# A minibinder on the strand and helix of DsrC

The binder covers an exposed β-strand of DsrC, a sulfur relay protein from sulfur-oxidizing symbionts, along with the neighbouring loops and a helix.

Target sequence: MGITQLKQATAFIAVEVDEEGFLEDFNNWSESFADAIALDHGLTLDYEKLQLVGRMREAYVRNGSIISLRKMCRENEIDKKRIQHLFGSCLLLWRLSGLPYPGEEARSYLS

Starting 64-residue binder: MSELEKKFKKEFEEIFKENPDAKKIGVIPMKKNKEILEALKIVDKELKKKYPGKVSLEINELLN

Modelled complex:
Amino acid sequence: MGITQLKQATAFIAVEVDEEGFLEDFNNWSESFADAIALDHGLTLDYEKLQLVGRMREAYVRNGSIISLRKMCRENEIDKKRIQHLFGSCLLLWRLSGLPYPGEEARSYLS
Amino acid sequence: MSELEKKFKKEFEEIFKENPDAKKIGVIPMKKNKEILEALKIVDKELKKKYPGKVSLEINELLN
């Protein structure tokens, strides 16, 4: 079965998503995916922002498939105020990190 | 249909052939070029009619 992400189309990324538009397969993430989402928001991903994305992805792997972002931030000492400053919202960081749909309560918290 | 639109349509159809079990494909532009965005919107509209529930142009919708 082929991977839908990373097709080197002329000008877009195509990737399987769920009904809420979140990445379906955690392992289909790439920096190109993150850059495309960031561009849509007028954001450039420098090394600091990519480092935070990496920490979020590592925290997700370490903590398993079902945890709230609030718990992930607390247990991994990720500063929510800094995330909001750099990304505008925790939800954008979540989407840039390619994490799965977090649930309605968590989505509201991340906004 | 423009040459750019024909190219994008072919690329989407190849993606669907390579991924027959995919339920929904997000399409995220890599450039904010006006011609590219317009062509993607036209192809997105056409393919949504042909493949209902599979193609979504995810500009801004991923973040709402």

In the starting design, binder residues 24 to 30 run alongside target residues 11 to 17, joined by backbone hydrogen bonds. The binder's helices cover target Phe12, and its Ile28 reaches the target helix. Every structure here, and every gain, loss or tie, is a computational estimate rather than a measurement.

Each candidate is made from the reference, the best design so far, and compared with it. Substitutions are always in the binder.

## The paired strands and target Phe12

Is the Glu11Ser, Met30Tyr variant predicted to be a stronger binder? No, a much weaker one, with no reliable binding pose. In the reference, Glu11 hydrogen-bonds to target Thr10, and Met30 lies against target Ala11, Phe12 and Ile13. Serine may be too short or tyrosine too bulky, but the effects cannot be separated.

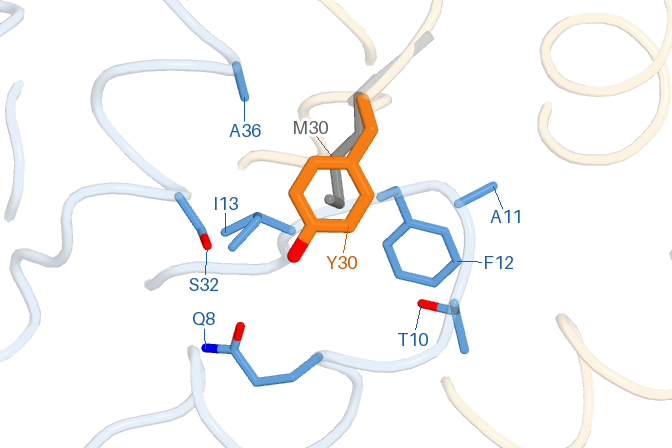
Met30Tyr near target Ala11, Phe12 and Ile13, with the old side chain gray, the new one orange and target residues blue. Here and below, any dashes link polar atoms that lie close in one sampled model; the text follows the consensus of the predictions, so the two can differ.

What is the likely effect of Lys17Glu, Gly26Tyr and Met30Leu? A predicted gain in binding, and this candidate becomes the reference. Tyr26 keeps glycine's backbone bond to target Val15 and adds contacts with target Val15, Val17, Phe33, Ala36 and Ile37, plausibly burying hydrophobic surface. Leu30 retains methionine's contacts, and position 17 stays off the interface. The pose also shifts: binder Asn60 bonds to the backbone of target Ala36, while binder Lys7 and Glu11 lose bonds to target Thr10.

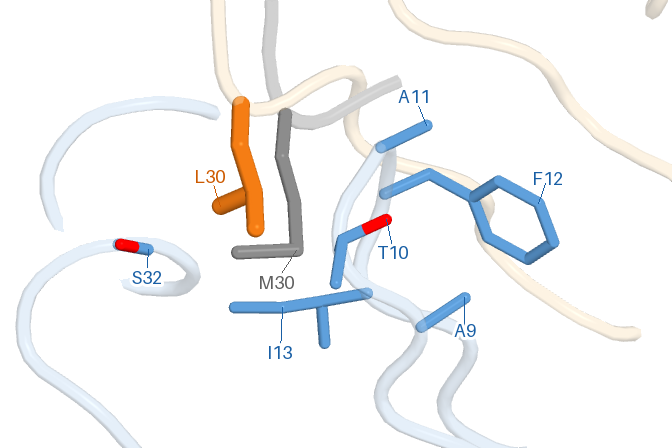
Met30Leu near target Ala11, Phe12 and Ile13, with the old binder laid onto the new pose.

What do Phe12Lys and Leu40Val do to predicted affinity? They lower it, so both are dropped. Both positions still touch target Phe12, but a charged lysine and a shorter valine probably cover its ring less well. The salt bridge from binder Glu14 to target Lys7 also disappears.

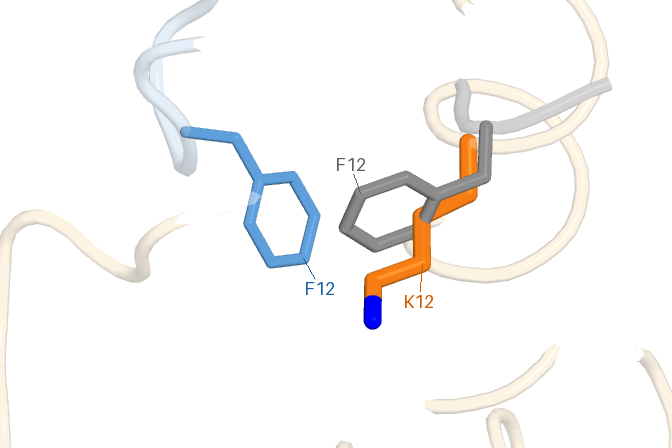
Binder Phe12Lys beside target Phe12, with the old binder laid onto the new pose.

Will Glu11Asp, Lys24His and Tyr26Met let the binder engage the target more strongly? No, about as strongly in the model, and the reference stays. Both strand positions keep their backbone pairing. Met26 retains only target Val17 among tyrosine's side-chain contacts, while His24 adds target Asp18 and position 11 trades target Lys7 for Phe12. Gains may offset losses, and tyrosine appears replaceable in this combination.

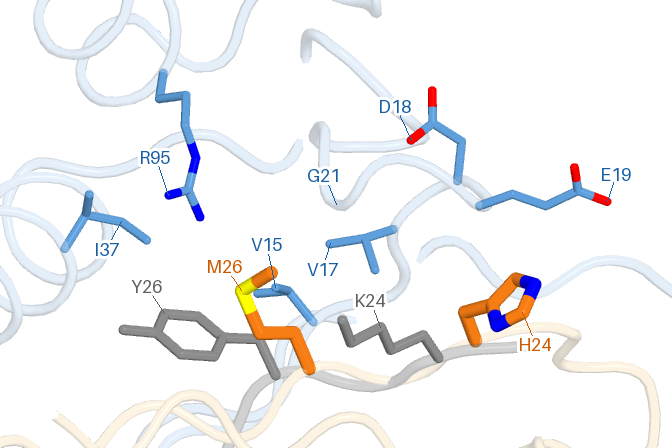
Tyr26Met and Lys24His near target Val15, Val17, Asp18 and Glu19.

## The binder's strand and tail

What is the predicted binding consequence of Lys24Ser with Asn60Asp? Greatly reduced binding without a dependable pose, so neither is kept. Lys24 normally rests against target Val17 and Glu19, which serine may be too short to cover. Asn60 bonds to the backbone of target Ala36, and aspartate would bring a negative charge close to target Asp40. Either could be responsible.

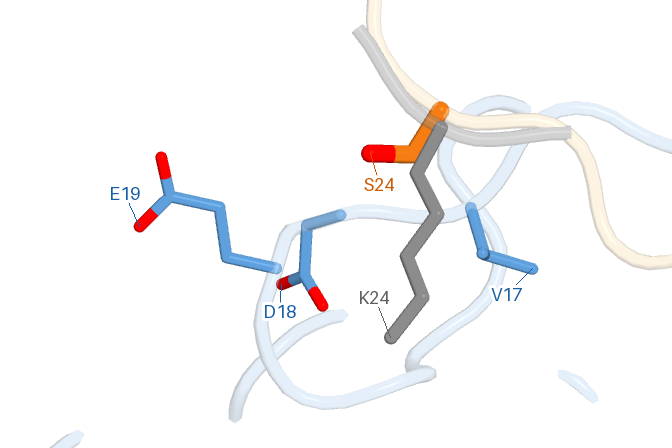
Lys24Ser near target Val17, Asp18 and Glu19.

Might the Ile59Val, Asn60Ile, Glu61Gly variant be expected to bind more poorly? No, binding should be similar, and the reference stands. Ile60 exchanges a hydrogen bond for nonpolar contact with target Ala36, and Gly61 gains a backbone bond to target Asp40. Position 59 makes no lasting contact. Elsewhere, the salt bridge to target Lys7 is lost.

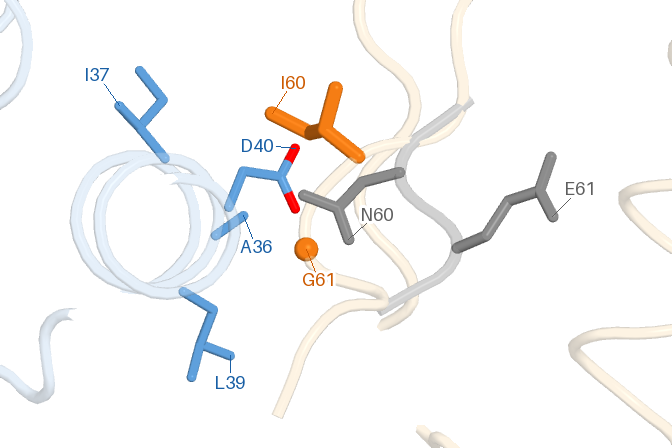
Asn60Ile and Glu61Gly near target Ala36, Ile37, Leu39 and Asp40.

Is the Glu14Gln, Ile28Val, Leu40Glu variant a stronger binder? No, it is predicted to be far weaker, finds no convincing pose and is discarded. Glutamine cannot form the salt bridge to target Lys7, and valine has less reach toward target Phe33 and Ala36. Glutamate puts a charge where Leu40 covers target Phe12, probably a costly place to bury one, though no substitution is tested alone.

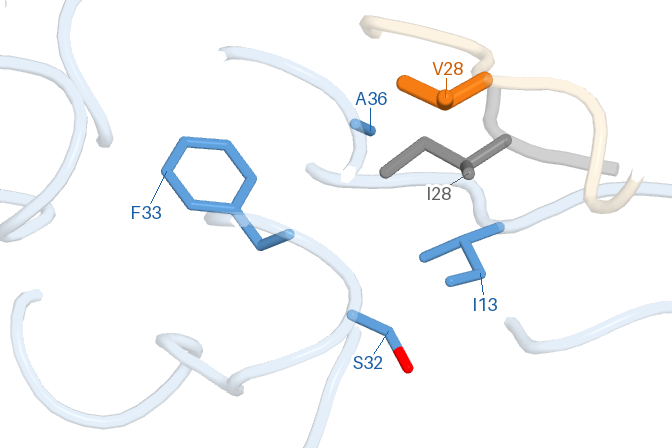
Ile28Val near target Ile13, Phe33 and Ala36.

What is the likely effect of Tyr26Ile and Leu30Tyr? A loss in predicted binding, leaving the reference in place. Ile26 touches target Val15 and Val17 but not the helix, and binder Ile28 loses target Phe33. Tyr30 keeps leucine's contacts and adds target Thr10. Since Met26 also gives up the helix in a candidate that ties, suspicion falls on the bulk of Tyr30 or the branching of Ile26.

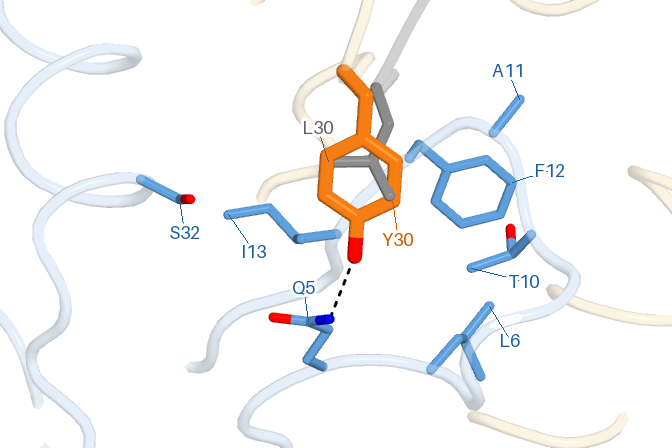
Leu30Tyr near target Thr10, Ala11, Phe12 and Ile13.

What do Pro52Lys, Asn60Ile and Glu61Gly do to affinity? They raise it in the prediction, and all three carry forward. Ile60 again meets target Ala36, and Gly61 bonds to target Asp40. Binder Ile28 gains side-chain contact with target Ile13, while Tyr26 trades contacts with target Val15, Phe33 and Ala36 for Gly21. The same tail pair only ties when combined with Ile59Val, so the accompanying substitution seems to matter, although neither position 52 nor 59 steadily touches the target.

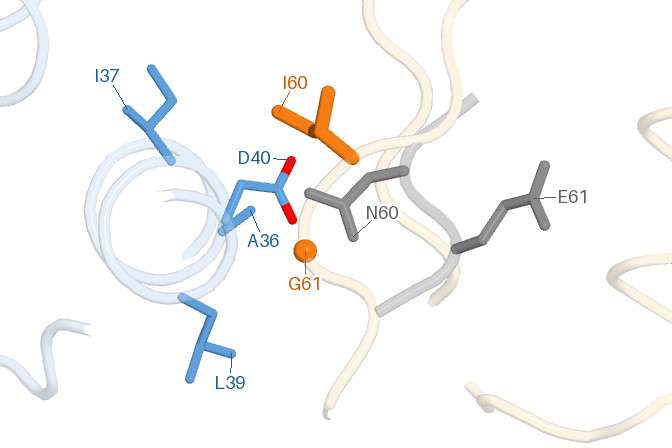
Asn60Ile and Glu61Gly beside target Ala36, Leu39 and Asp40.

Will Ala22Val, Lys24Glu and Tyr26Gln let the binder engage more strongly? No, far less strongly by this estimate, with no settled pose, so none is retained. In the reference, Ala22 touches target Glu16, Lys24 meets target Val17 and Glu19, and Tyr26 covers target Val17 and Gly21. Glu24 may be repelled by this acidic stretch, and polar Gln26 may suit the valine poorly.

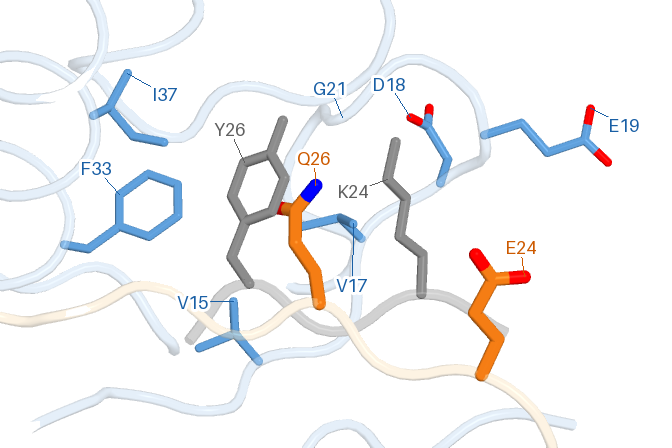
Tyr26Gln and Lys24Glu near target Val17, Asp18, Glu19 and Gly21.

## The binder's loops and helices

How does binding fare with Ile25Thr, Pro29Met and Leu30Lys? It is predicted to fall sharply, and the reference is unchanged. Thr25 keeps target Ala14 but loses Glu16, and position 29 only grazes the target before and after. Lys30 retains leucine's contacts and adds target Thr10, yet brings charge to a nonpolar patch. That mismatch, or losing proline's rigidity, could explain the drop.

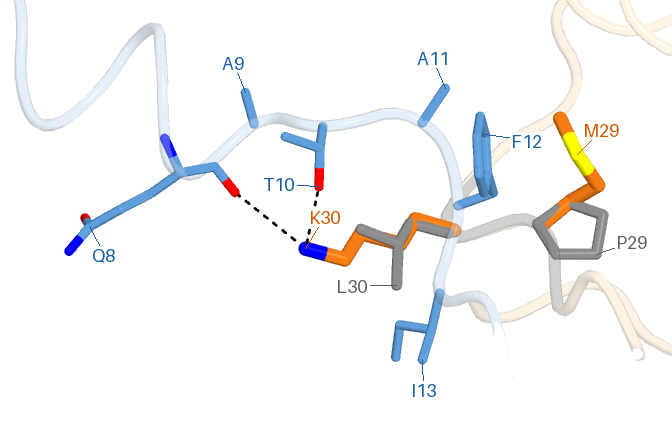
Leu30Lys and Pro29Met near target Thr10, Ala11, Phe12 and Ile13.

Might the Lys9Phe, Asn33Asp variant be expected to bind more poorly? No, it should bind better, and it becomes the reference. Neither position has a lasting target contact before or after, so the contacts do not explain the gain. An effect on the binder's own fold is possible.

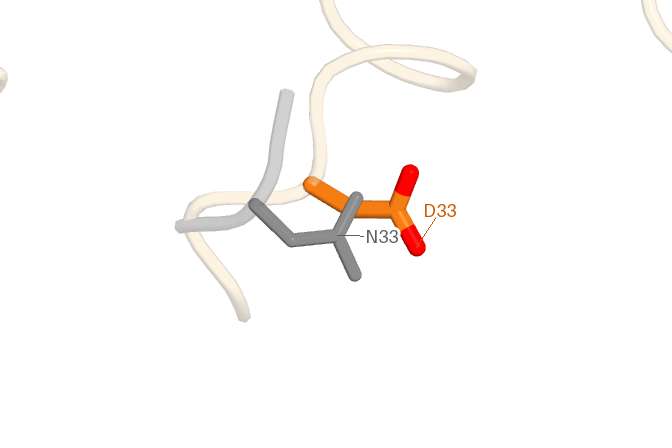
Asn33Asp, with no target residue close enough to draw.

Is the Asp44Ser, Leu62Gly variant a stronger binder? No, its predicted binding is about the same, and it is not adopted. Position 44 is away from the interface, and position 62 only brushes target Asp40 as either residue, so little appears to be at stake.

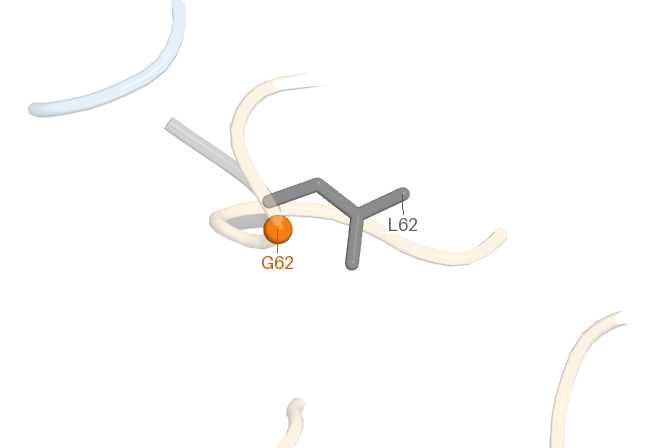
Leu62Gly, with no target residue near enough to show.

What is the likely effect of Glu18Asp, Tyr26Arg and Ile28Lys? A large computed loss with no trustworthy pose, so the reference holds. Glu18 has no steady target contact, but Tyr26 covers target Val17, and Ile28 nestles among target Ile13, Phe33 and Ala36. Placing positive charges on this hydrophobic surface is the likeliest cause.

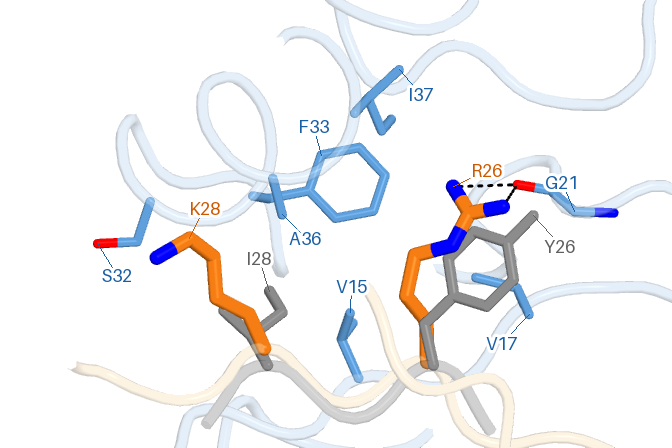
Tyr26Arg and Ile28Lys near target Val15, Val17, Phe33 and Ala36.

What do Asp21Lys and Lys31Val do to predicted affinity? They leave it essentially unchanged and are not carried forward. Position 21 loses a glancing contact with target Glu16, and position 31 still just skims target Ala11. Both seem too peripheral for their charge to matter much.

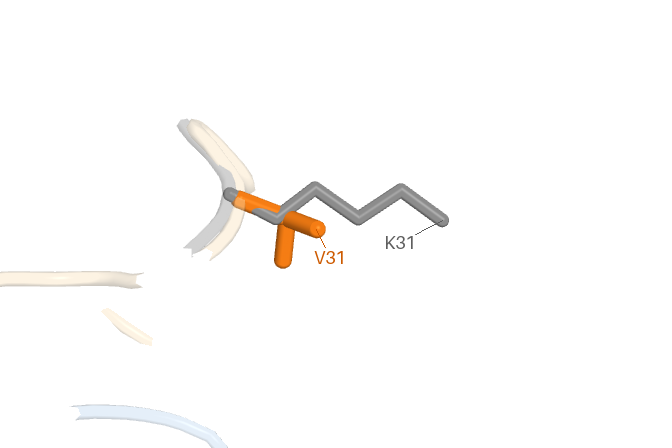
Lys31Val, with no target residue within drawing range.

Will Phe16Leu, Asp21Lys and Leu62Gly let the binder engage more strongly? No, modelled binding is much weaker, and they are dropped. Position 16 has no steady target contact, and the small changes elsewhere, such as binder Ile25 losing target Glu16, hardly explain the fall. Asp21Lys and Leu62Gly each appear in a neutral candidate, which points tentatively to Phe16 supporting the binder's fold.

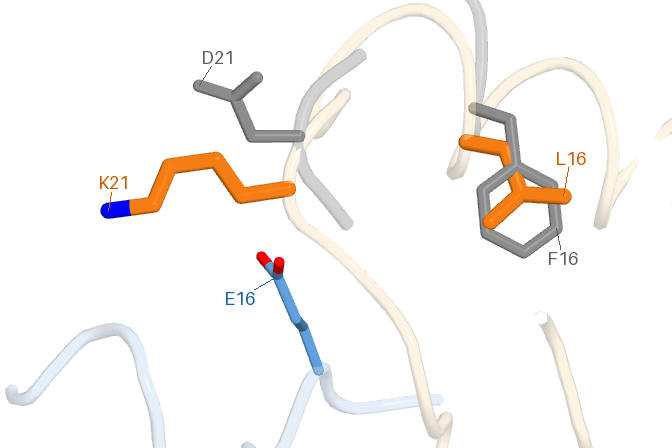
Asp21Lys and Phe16Leu, with target Glu16.

## What DsrC wants from a binder

The best design carries Lys9Phe, Lys17Glu, Gly26Tyr, Met30Leu, Asn33Asp, Pro52Lys, Asn60Ile and Glu61Gly. It is predicted to bind far better than the start, with a confidently modelled interface.

Final sequence: MSELEKKFFKEFEEIFEENPDAKKIYVIPLKKDKEILEALKIVDKELKKKYKGKVSLEIIGLLN

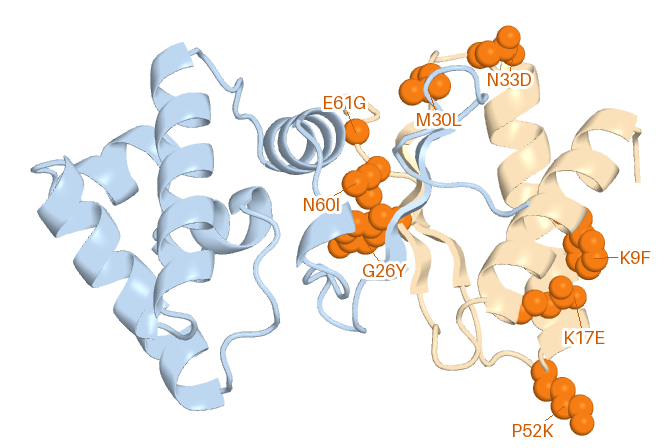
The final complex, with the target pale blue, the binder pale orange and side chains that differ from the start as orange spheres.

The predictions favor backbone pairing of binder positions 24, 26, 28 and 30 with target Val17, Val15, Ile13 and Ala11. They prefer lysine or perhaps histidine at 24, tyrosine or perhaps methionine at 26, isoleucine at 28 and leucine at 30. Binder Phe8, Phe12, Val27 and Leu40 give target Phe12 a hydrophobic cover, while Ile60 and Gly61 fit the tail against target Ala36 and Asp40.

Because substitutions come in groups, the cautions are inferences. The predictions argue against charge at binder positions 12, 26, 28, 30 and 40, tyrosine at 30, serine or glutamate at 24, and shrinking binder Phe16, even though it makes no steady contact with the target.